Single substitutions in a nanobody against an OmpR/PhoB-type domain

A tryptophan on a helix near the start of the chain was the landmark of this binding site, set among aliphatic and charged side chains and accompanied by residues from nearby strands and loops. The target was an OmpR/PhoB-type domain-containing protein from Mycobacteriales, possibly just one domain of it, and the binder was a nanobody of 113 residues. Every structure and binding outcome described here came from computation, not measurement.

Target sequence: MHLTPTEWGMLEVLVRNRGKLVGREELLKEVWGPAYATETHYLRVYLAQLRRKLEDDPSHPKHLLTESGMGYRFEA

Starting nanobody: QVQLQESGGGLVQAGGSLRLSCAASGNTDSLILMGWYRQAPGKEREFVAAILFTGTAFYADSVKGRFTISRDNAKNTVYLQMNSLKPEDTAVYYCASIFKGYWGQGTQVTVSS

In silico complex, binder last:
Amino acid sequence: MHLTPTEWGMLEVLVRNRGKLVGREELLKEVWGPAYATETHYLRVYLAQLRRKLEDDPSHPKHLLTESGMGYRFEA
Amino acid sequence: QVQLQESGGGLVQAGGSLRLSCAASGNTDSLILMGWYRQAPGKEREFVAAILFTGTAFYADSVKGRFTISRDNAKNTVYLQMNSLKPEDTAVYYCASIFKGYWGQGTQVTVSS
């Protein structure tokens, strides 16, 4: 279990919202706080880190999904 | 690799309860998100419940309020407490390591009316 606190925070939000789109602004606010609501590059970096650690094939994720231009979604 | 072994299935009357167990062994990275799926005859496998290593749990709407998932990280074991069982809950129940896609062999749950 080698997830950082930020990685855990992002994972918890996505998993808690299983099957539902979580918008970029919402996810940033939940994980990093309201001051970070426009810092979308954090999402890309940390999602890539989660995929590398958790997904069987990080380049073809099955669970930690991007909805292009919209946000992110966890599927069980 | 991880191996998953379910137990606790059986025959029970409607309104009854069962507790399923899933003993897991292997790489702890594969145990970060554990869950239960079920498959009834002639239907696709469906999600039932899951629990993160941290204890955060979530459920399919059809079982919410009736089923409780839990885990004992010291024993690498995941449990599914199934209360108020209905005939519609009849299925083979599979334990899963969700991110890595490992599955147990399944345990039959049959709820009689």
């Amino acid at each position: 279990m080698h997830l950082t606190p930020t990685e855990w925070g992002m994972l918890e939000v996505l998993v808690r919202n299983r099957g539902k789109l979580v918008g970029r602004e919402e996810l940033l606010k939940e994980v990093w706080g309201p001051a970070y609501a426009t810092e979308t590059h954090y999402l890309r970096v940390y999602l890539a880190q989660l995929r590398r650690k958790l997904e069987d094939d990080p380049s073809h994720p099955k669970h930690l999904l991007t909805e292009s231009g919209m946000g992110y979604r966890f599927e069980a | 690799q991880v191996q998953l072994q379910e137990s606790g299935g059986g025959l029970v009357q409607a309104g009854g309860s069962l507790r399923l167990s899933c003993a897991a062994s292997g790489n702890t990275d594969s145990l970060i998100l554990m869950g239960w799926y079920r498959q009834a005859p002639g239907k696709e496998r469906e999600f039932v419940a899951a629990i993160l290593f941290t204890g955060t749990a979530f459920y399919a709407d059809s079982v919410k309020g009736r089923f409780t998932i839990s885990r004992d990280n010291a024993k690498n074991t995941v449990y599914l407490q199934m209360n108020s069982l209905k005939p519609e809950d009849t299925a083979v129940y599979y334990c899963a390591s969700i991110f890595k896609g490992y599955w147990g062999q399944g345990t039959q749950v049959t709820v009689s009316s």

Residues are numbered sequentially along each chain, not by an antibody scheme. In the starting model, the nanobody's CDR1 lay by the target's M1 and W8, CDR2 covered the helix bearing W8, L11, E12 and V15, and CDR3 reached L54, H63, L64 and F74. Each candidate carried one substitution and was compared with the incumbent, the best design up to that point.

The first candidate carried T56S in CDR2, where the threonine formed a hydrogen bond with the target's E12. In the presence of T56S, predicted binding appeared enhanced, and this design became the incumbent. The serine kept the hydrogen bond, while contact with the target's V15 passed from the nanobody's L52 to its L33. Shedding a methyl group may have let the loop settle more comfortably against the helix.

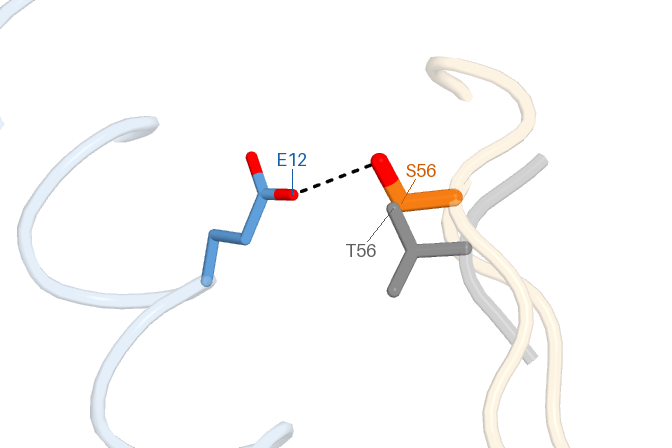
T56S beside the target's E12, with the old side chain in gray, the new one in orange and target residues in blue. Each close-up shows one of several predicted models, with close polar atoms joined by dashes; a bond that most other predictions lack is treated as absent in the text.

F99P replaced a CDR3 phenylalanine that nestled among the target's L11, L54, H63, L64 and F74. In silico, the variant's affinity declined steeply relative to the incumbent. No reliable binding arrangement emerged. Proline offers little bulk and constrains the backbone, so it probably left this largely hydrophobic pocket unfilled and may also have distorted the loop.

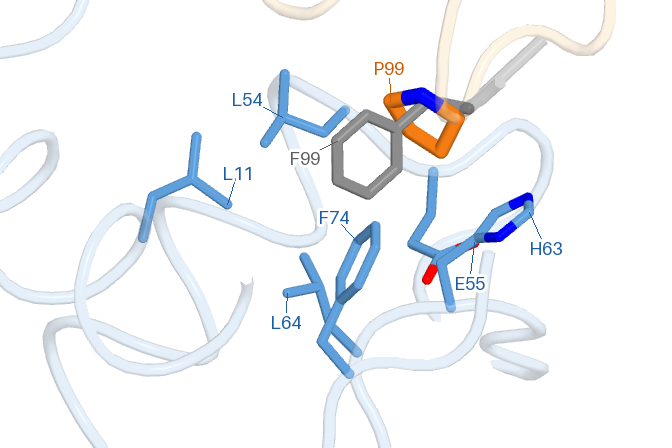
F99P with the target's L11, L54, E55, H63, L64 and F74.

Y59W enlarged a CDR2 tyrosine that only grazed the target's R18. The expected effect on affinity was detrimental. The tryptophan was just as marginal to the interface, so the contacts did not explain the loss.

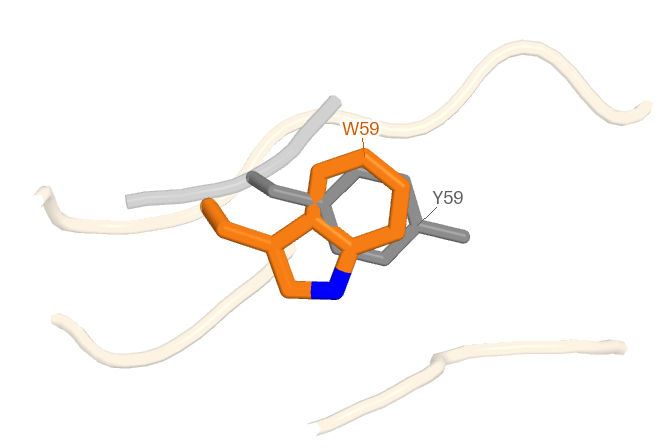
Y59W, with no target residue near enough to be drawn.

F53W altered a CDR2 phenylalanine that, in the incumbent, lightly brushed the target's W8. With F53W present, modelled binding appeared essentially unaffected, and the incumbent stayed. The new indole rested against W8, and the nanobody's K100 gained a hydrogen bond to the backbone of the target's L54. Added contacts evidently did not guarantee a better prediction.

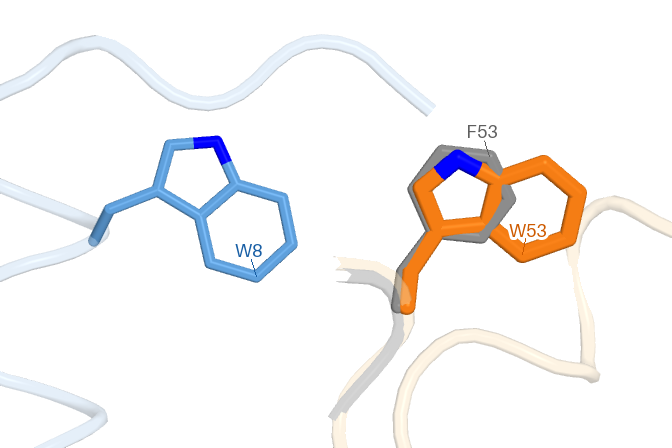
F53W beside the target's W8.

D29E lengthened an acidic side chain in CDR1 that had only slight contact with the target's M1. The variant's computed affinity was on par with the incumbent's, and the substitution was not kept. The glutamate also just skimmed M1, suggesting that an extra methylene at this edge brought nothing useful within reach.

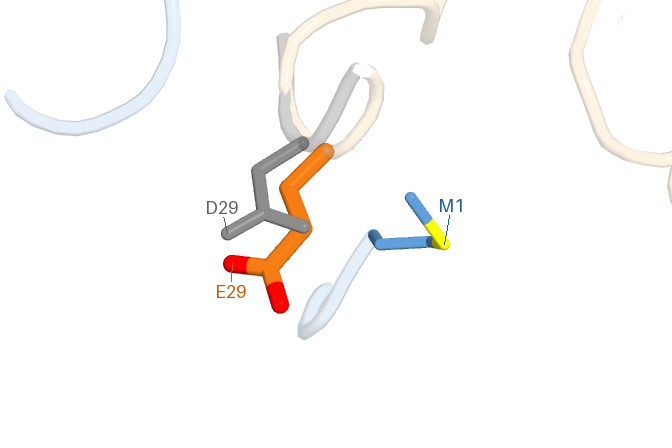
D29E beside the target's M1.

F53L returned to the phenylalanine at the fringe of the target's W8, this time with an aliphatic replacement. The predicted effect on affinity was beneficial, and the design carrying both T56S and F53L became the incumbent. The leucine sat against W8. Tryptophan had done so too without benefit, so that contact alone could not account for the gain. A side chain without a rigid aromatic ring may simply have been easier to accommodate here.

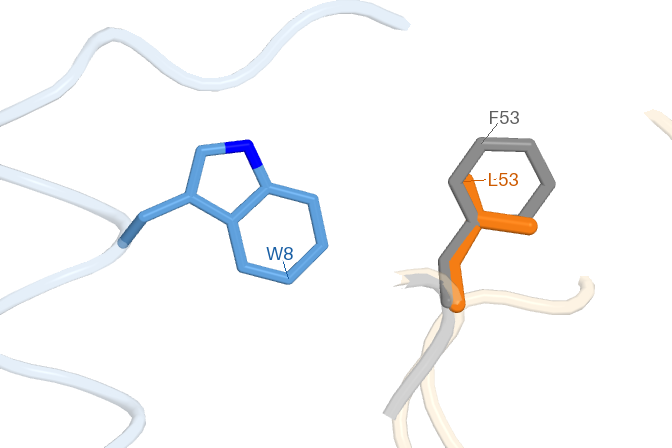
F53L beside the target's W8.

S56V removed the CDR2 hydroxyl that was hydrogen bonded to the target's E12. In the presence of S56V, predicted binding appeared diminished. Valine leaned on the target's E12 and R16 but could not form the bond. Nearby contacts were reshuffled: the nanobody's F58 traded R16 for R18 and F74, its L52 took V15 back from L33, and its Y37 lost A76. The likeliest cause of the decline was a nonpolar group beside a carboxylate that had previously had a polar partner there.

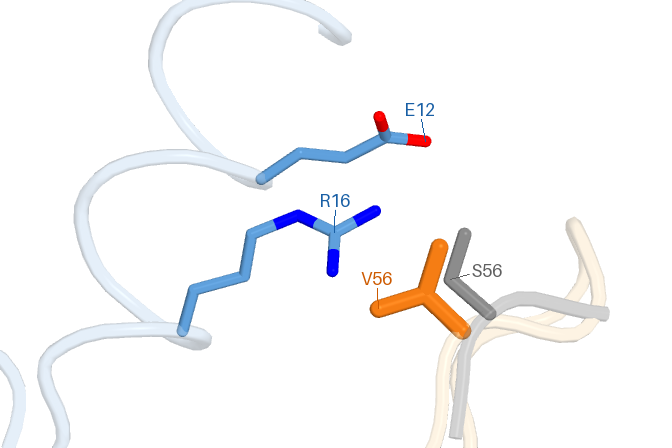
S56V with the target's E12 and R16.

F58W enlarged the CDR2 phenylalanine lying across the target's V15 and R16. In silico, affinity fell far below that of the incumbent. The tryptophan kept both contacts and added E12, and the nanobody's K100 formed a salt bridge with the target's D56, but framework residue F47 lost touch with the target's A76. The double ring may have been too broad to lie on the helix without disturbing the fit elsewhere.

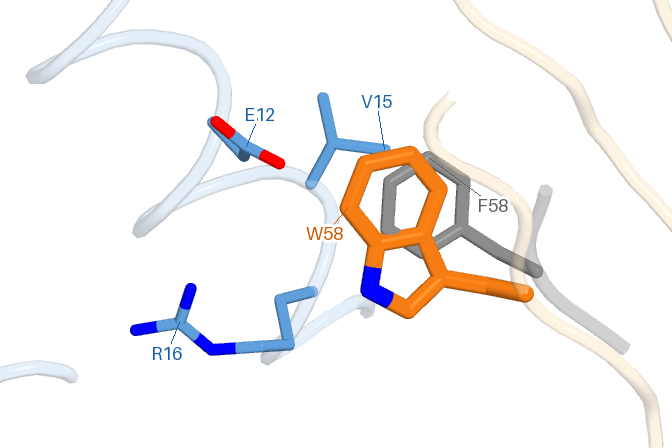
F58W with the target's E12, V15 and R16.

F99W put a larger aromatic in place of the CDR3 phenylalanine surrounded by the target's L11, L54, H63, L64 and F74. The expected effect on affinity was strongly detrimental. Tryptophan reached all the same residues and added a hydrogen bond from its backbone to H63. Once again the nanobody's K100 paired with the target's D56, and its F47 came away from A76. The contacts alone gave little reason for so large a loss, but a pocket sized for phenylalanine could have been strained by an indole.

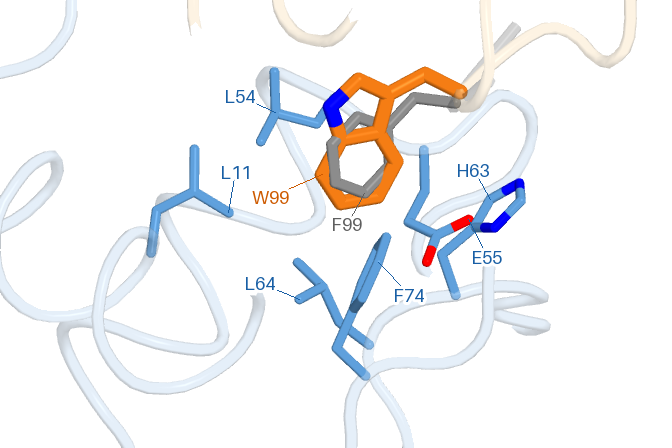
F99W with the target's L11, L54, E55, H63, L64 and F74.

F99H offered the same pocket, lined by the target's L11, L54, H63, L64 and F74, a smaller and more polar ring in place of phenylalanine. With F99H present, modelled binding appeared greatly diminished. The nanobody could not be placed on the target with any certainty. Burying histidine's nitrogens among leucines was probably costly, and the results for proline, tryptophan and histidine together pointed to a need for both the right size and a nonpolar surface.

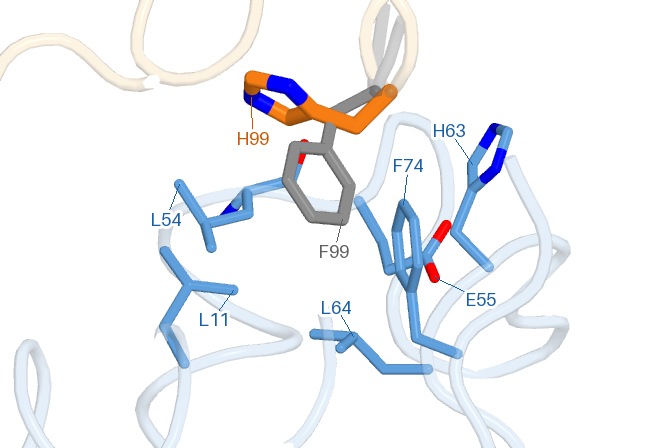
F99H laid onto the earlier design's pose, with the target's L11, L54, E55, H63, L64 and F74.

L52K introduced a positive charge in CDR2, where leucine had contacted the target's W8, L11 and E12. The variant's computed affinity declined sharply relative to the incumbent. Lysine kept W8 and formed a salt bridge with E12, but it lost L11, and the nanobody shifted on the target. In CDR1, I32 left the target's W8 and L54, while L33 exchanged F74 for W8. Framework residue Y37 gained contact with the target's R18 and a hydrogen bond to the backbone of V15. The new ion pair apparently could not repay the disruption of the hydrophobic fit.

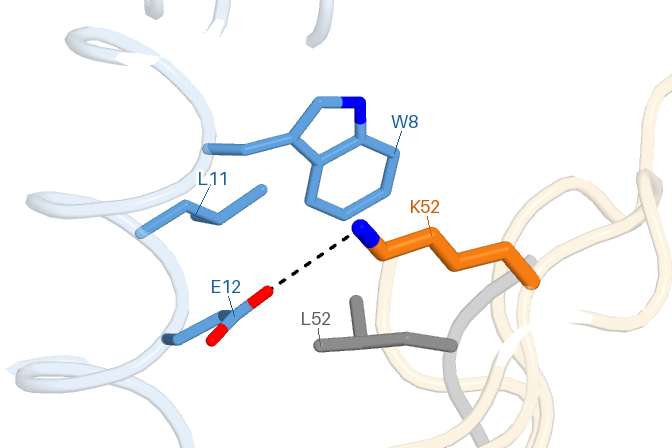
L52K with the target's W8, L11 and E12.

L53R placed a long, charged side chain where the CDR2 leucine rested against the target's W8. Little or no effect on affinity was expected, and leucine was retained. Arginine gave up W8 and instead formed a hydrogen bond to the backbone of the target's M1. This position seemed to have room for a flexible side chain to find another partner, consistent with its doing better without an aromatic ring.

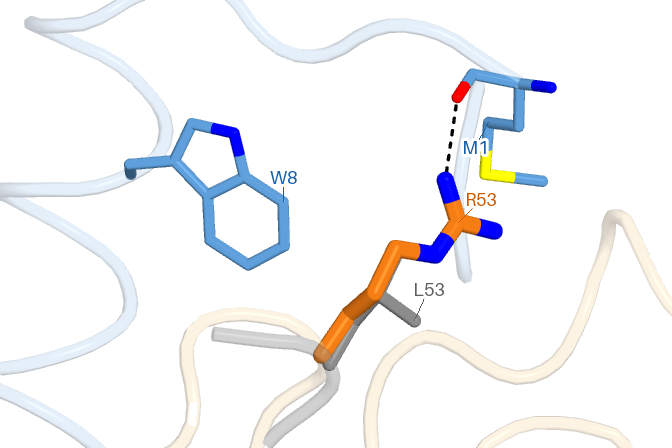
L53R with the target's M1 and W8.

L52H exchanged the CDR2 leucine touching the target's W8, L11 and E12 for an imidazole. In the presence of L52H, predicted binding appeared severely diminished. The modelling yielded no dependable complex. Taken with the lysine result, this suggested that the spot called for a nonpolar side chain, despite the glutamate next to it.

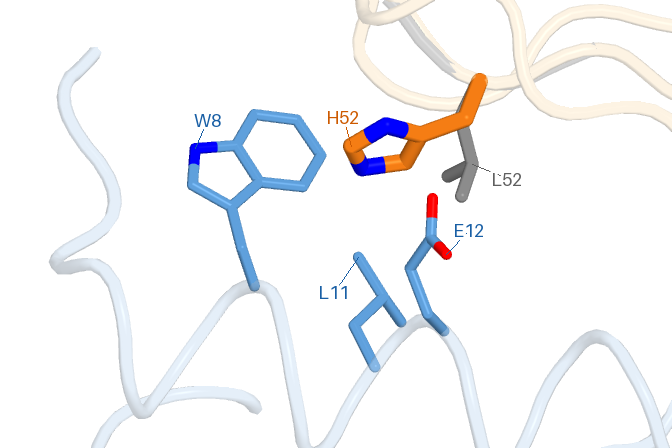
L52H laid onto the earlier design's pose, with the target's W8, L11 and E12.

I98G stripped the side chain from a CDR3 isoleucine that contacted the target's A76 and formed a hydrogen bond through its backbone with H63. In silico, affinity dropped far below the incumbent's. No trustworthy bound structure was obtained. Glycine could in principle still make the backbone bond, so the loss more likely reflected the missing hydrophobic bulk, or a looser loop next to the nanobody's F99.

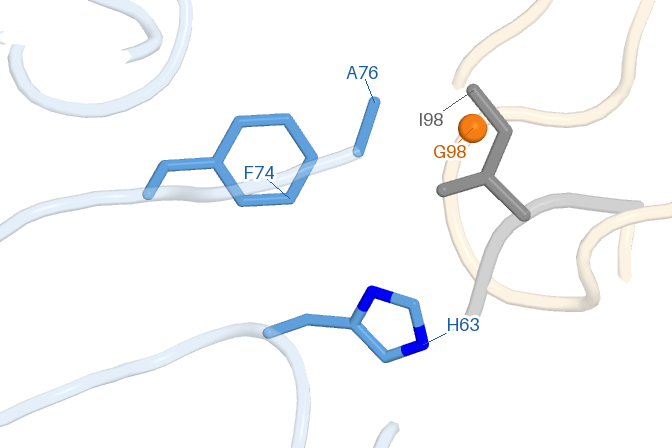
I98G with the target's H63, F74 and A76.

F58Y added a hydroxyl to the CDR2 ring that covered the target's V15 and R16. No appreciable effect on affinity was predicted, and the incumbent stood. Tyrosine preserved both contacts. The nanobody's K100 gained hydrogen bonds to the backbone of the target's L54 and E55, while its S56 lost the bond to E12, and these changes may have offset each other. Unlike tryptophan, another six-membered ring seemed to fit.

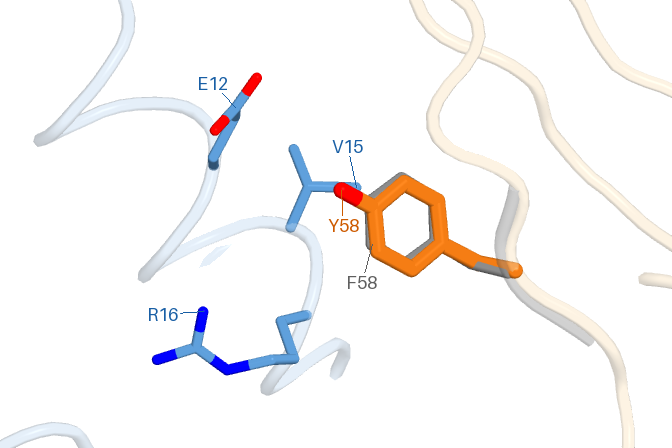
F58Y with the target's E12, V15 and R16.

S56D put a carboxylate in place of the CDR2 serine bonded to the target's E12. With S56D present, modelled binding appeared diminished. The hydrogen bond gave way to two negative charges close together, which presumably repelled each other. Like valine, a charged aspartate had no hydrogen to donate to the glutamate.

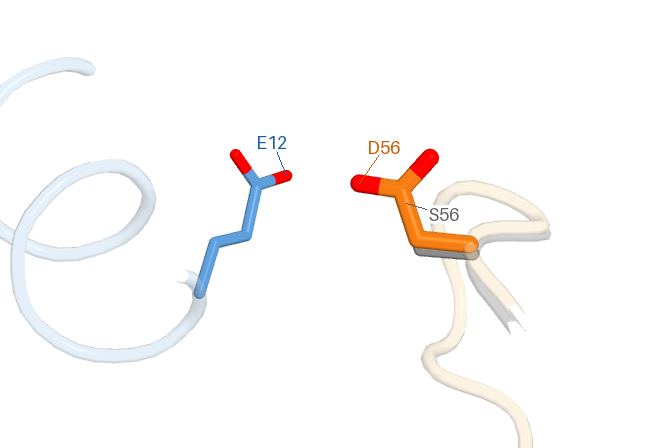
S56D beside the target's E12.

The best design overall carried T56S and F53L, both in CDR2. Its predicted binding was far better than that of the starting nanobody, and its interface was modelled with confidence.

Final nanobody: QVQLQESGGGLVQAGGSLRLSCAASGNTDSLILMGWYRQAPGKEREFVAAILLTGSAFYADSVKGRFTISRDNAKNTVYLQMNSLKPEDTAVYYCASIFKGYWGQGTQVTVSS

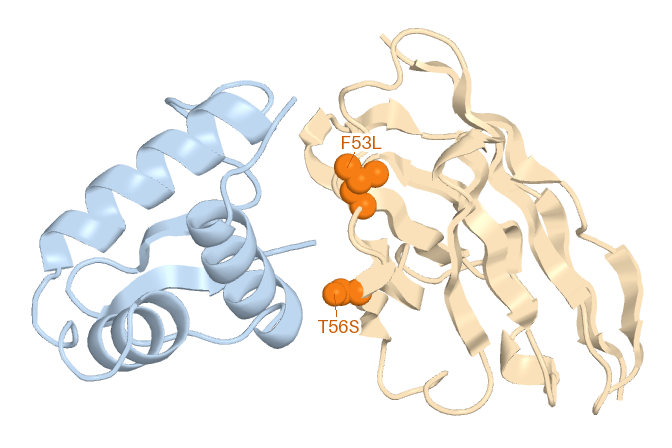
The whole final complex, with the target in pale blue, the nanobody in pale orange and the side chains that differ from the start as orange spheres.

Across these candidates, the predictions favored a closely fitted hydrophobic core. They called for phenylalanine at nanobody position 99, in the pocket formed by the target's L11, L54, H63, L64 and F74, with isoleucine at 98 against A76 and leucine at 52 against W8, L11 and E12. Position 58 did best with phenylalanine or tyrosine over the target's V15 and R16. The nanobody's I32, L33, Y37, F47 and T54 completed the modelled interface but were never varied.

Around that core, the predictions favored a small hydrogen bond donor at nanobody position 56 facing the target's E12, serine more than threonine, and leucine or arginine over an aromatic at 53, near W8 and M1. Position 29 accepted either acidic residue. They disfavored tryptophan at 58, 59 or 99, polar or charged replacements at 52, histidine or proline at 99, glycine at 98, and valine or aspartate at 56. An extra salt bridge or hydrogen bond was not predicted to make up for a disturbed core.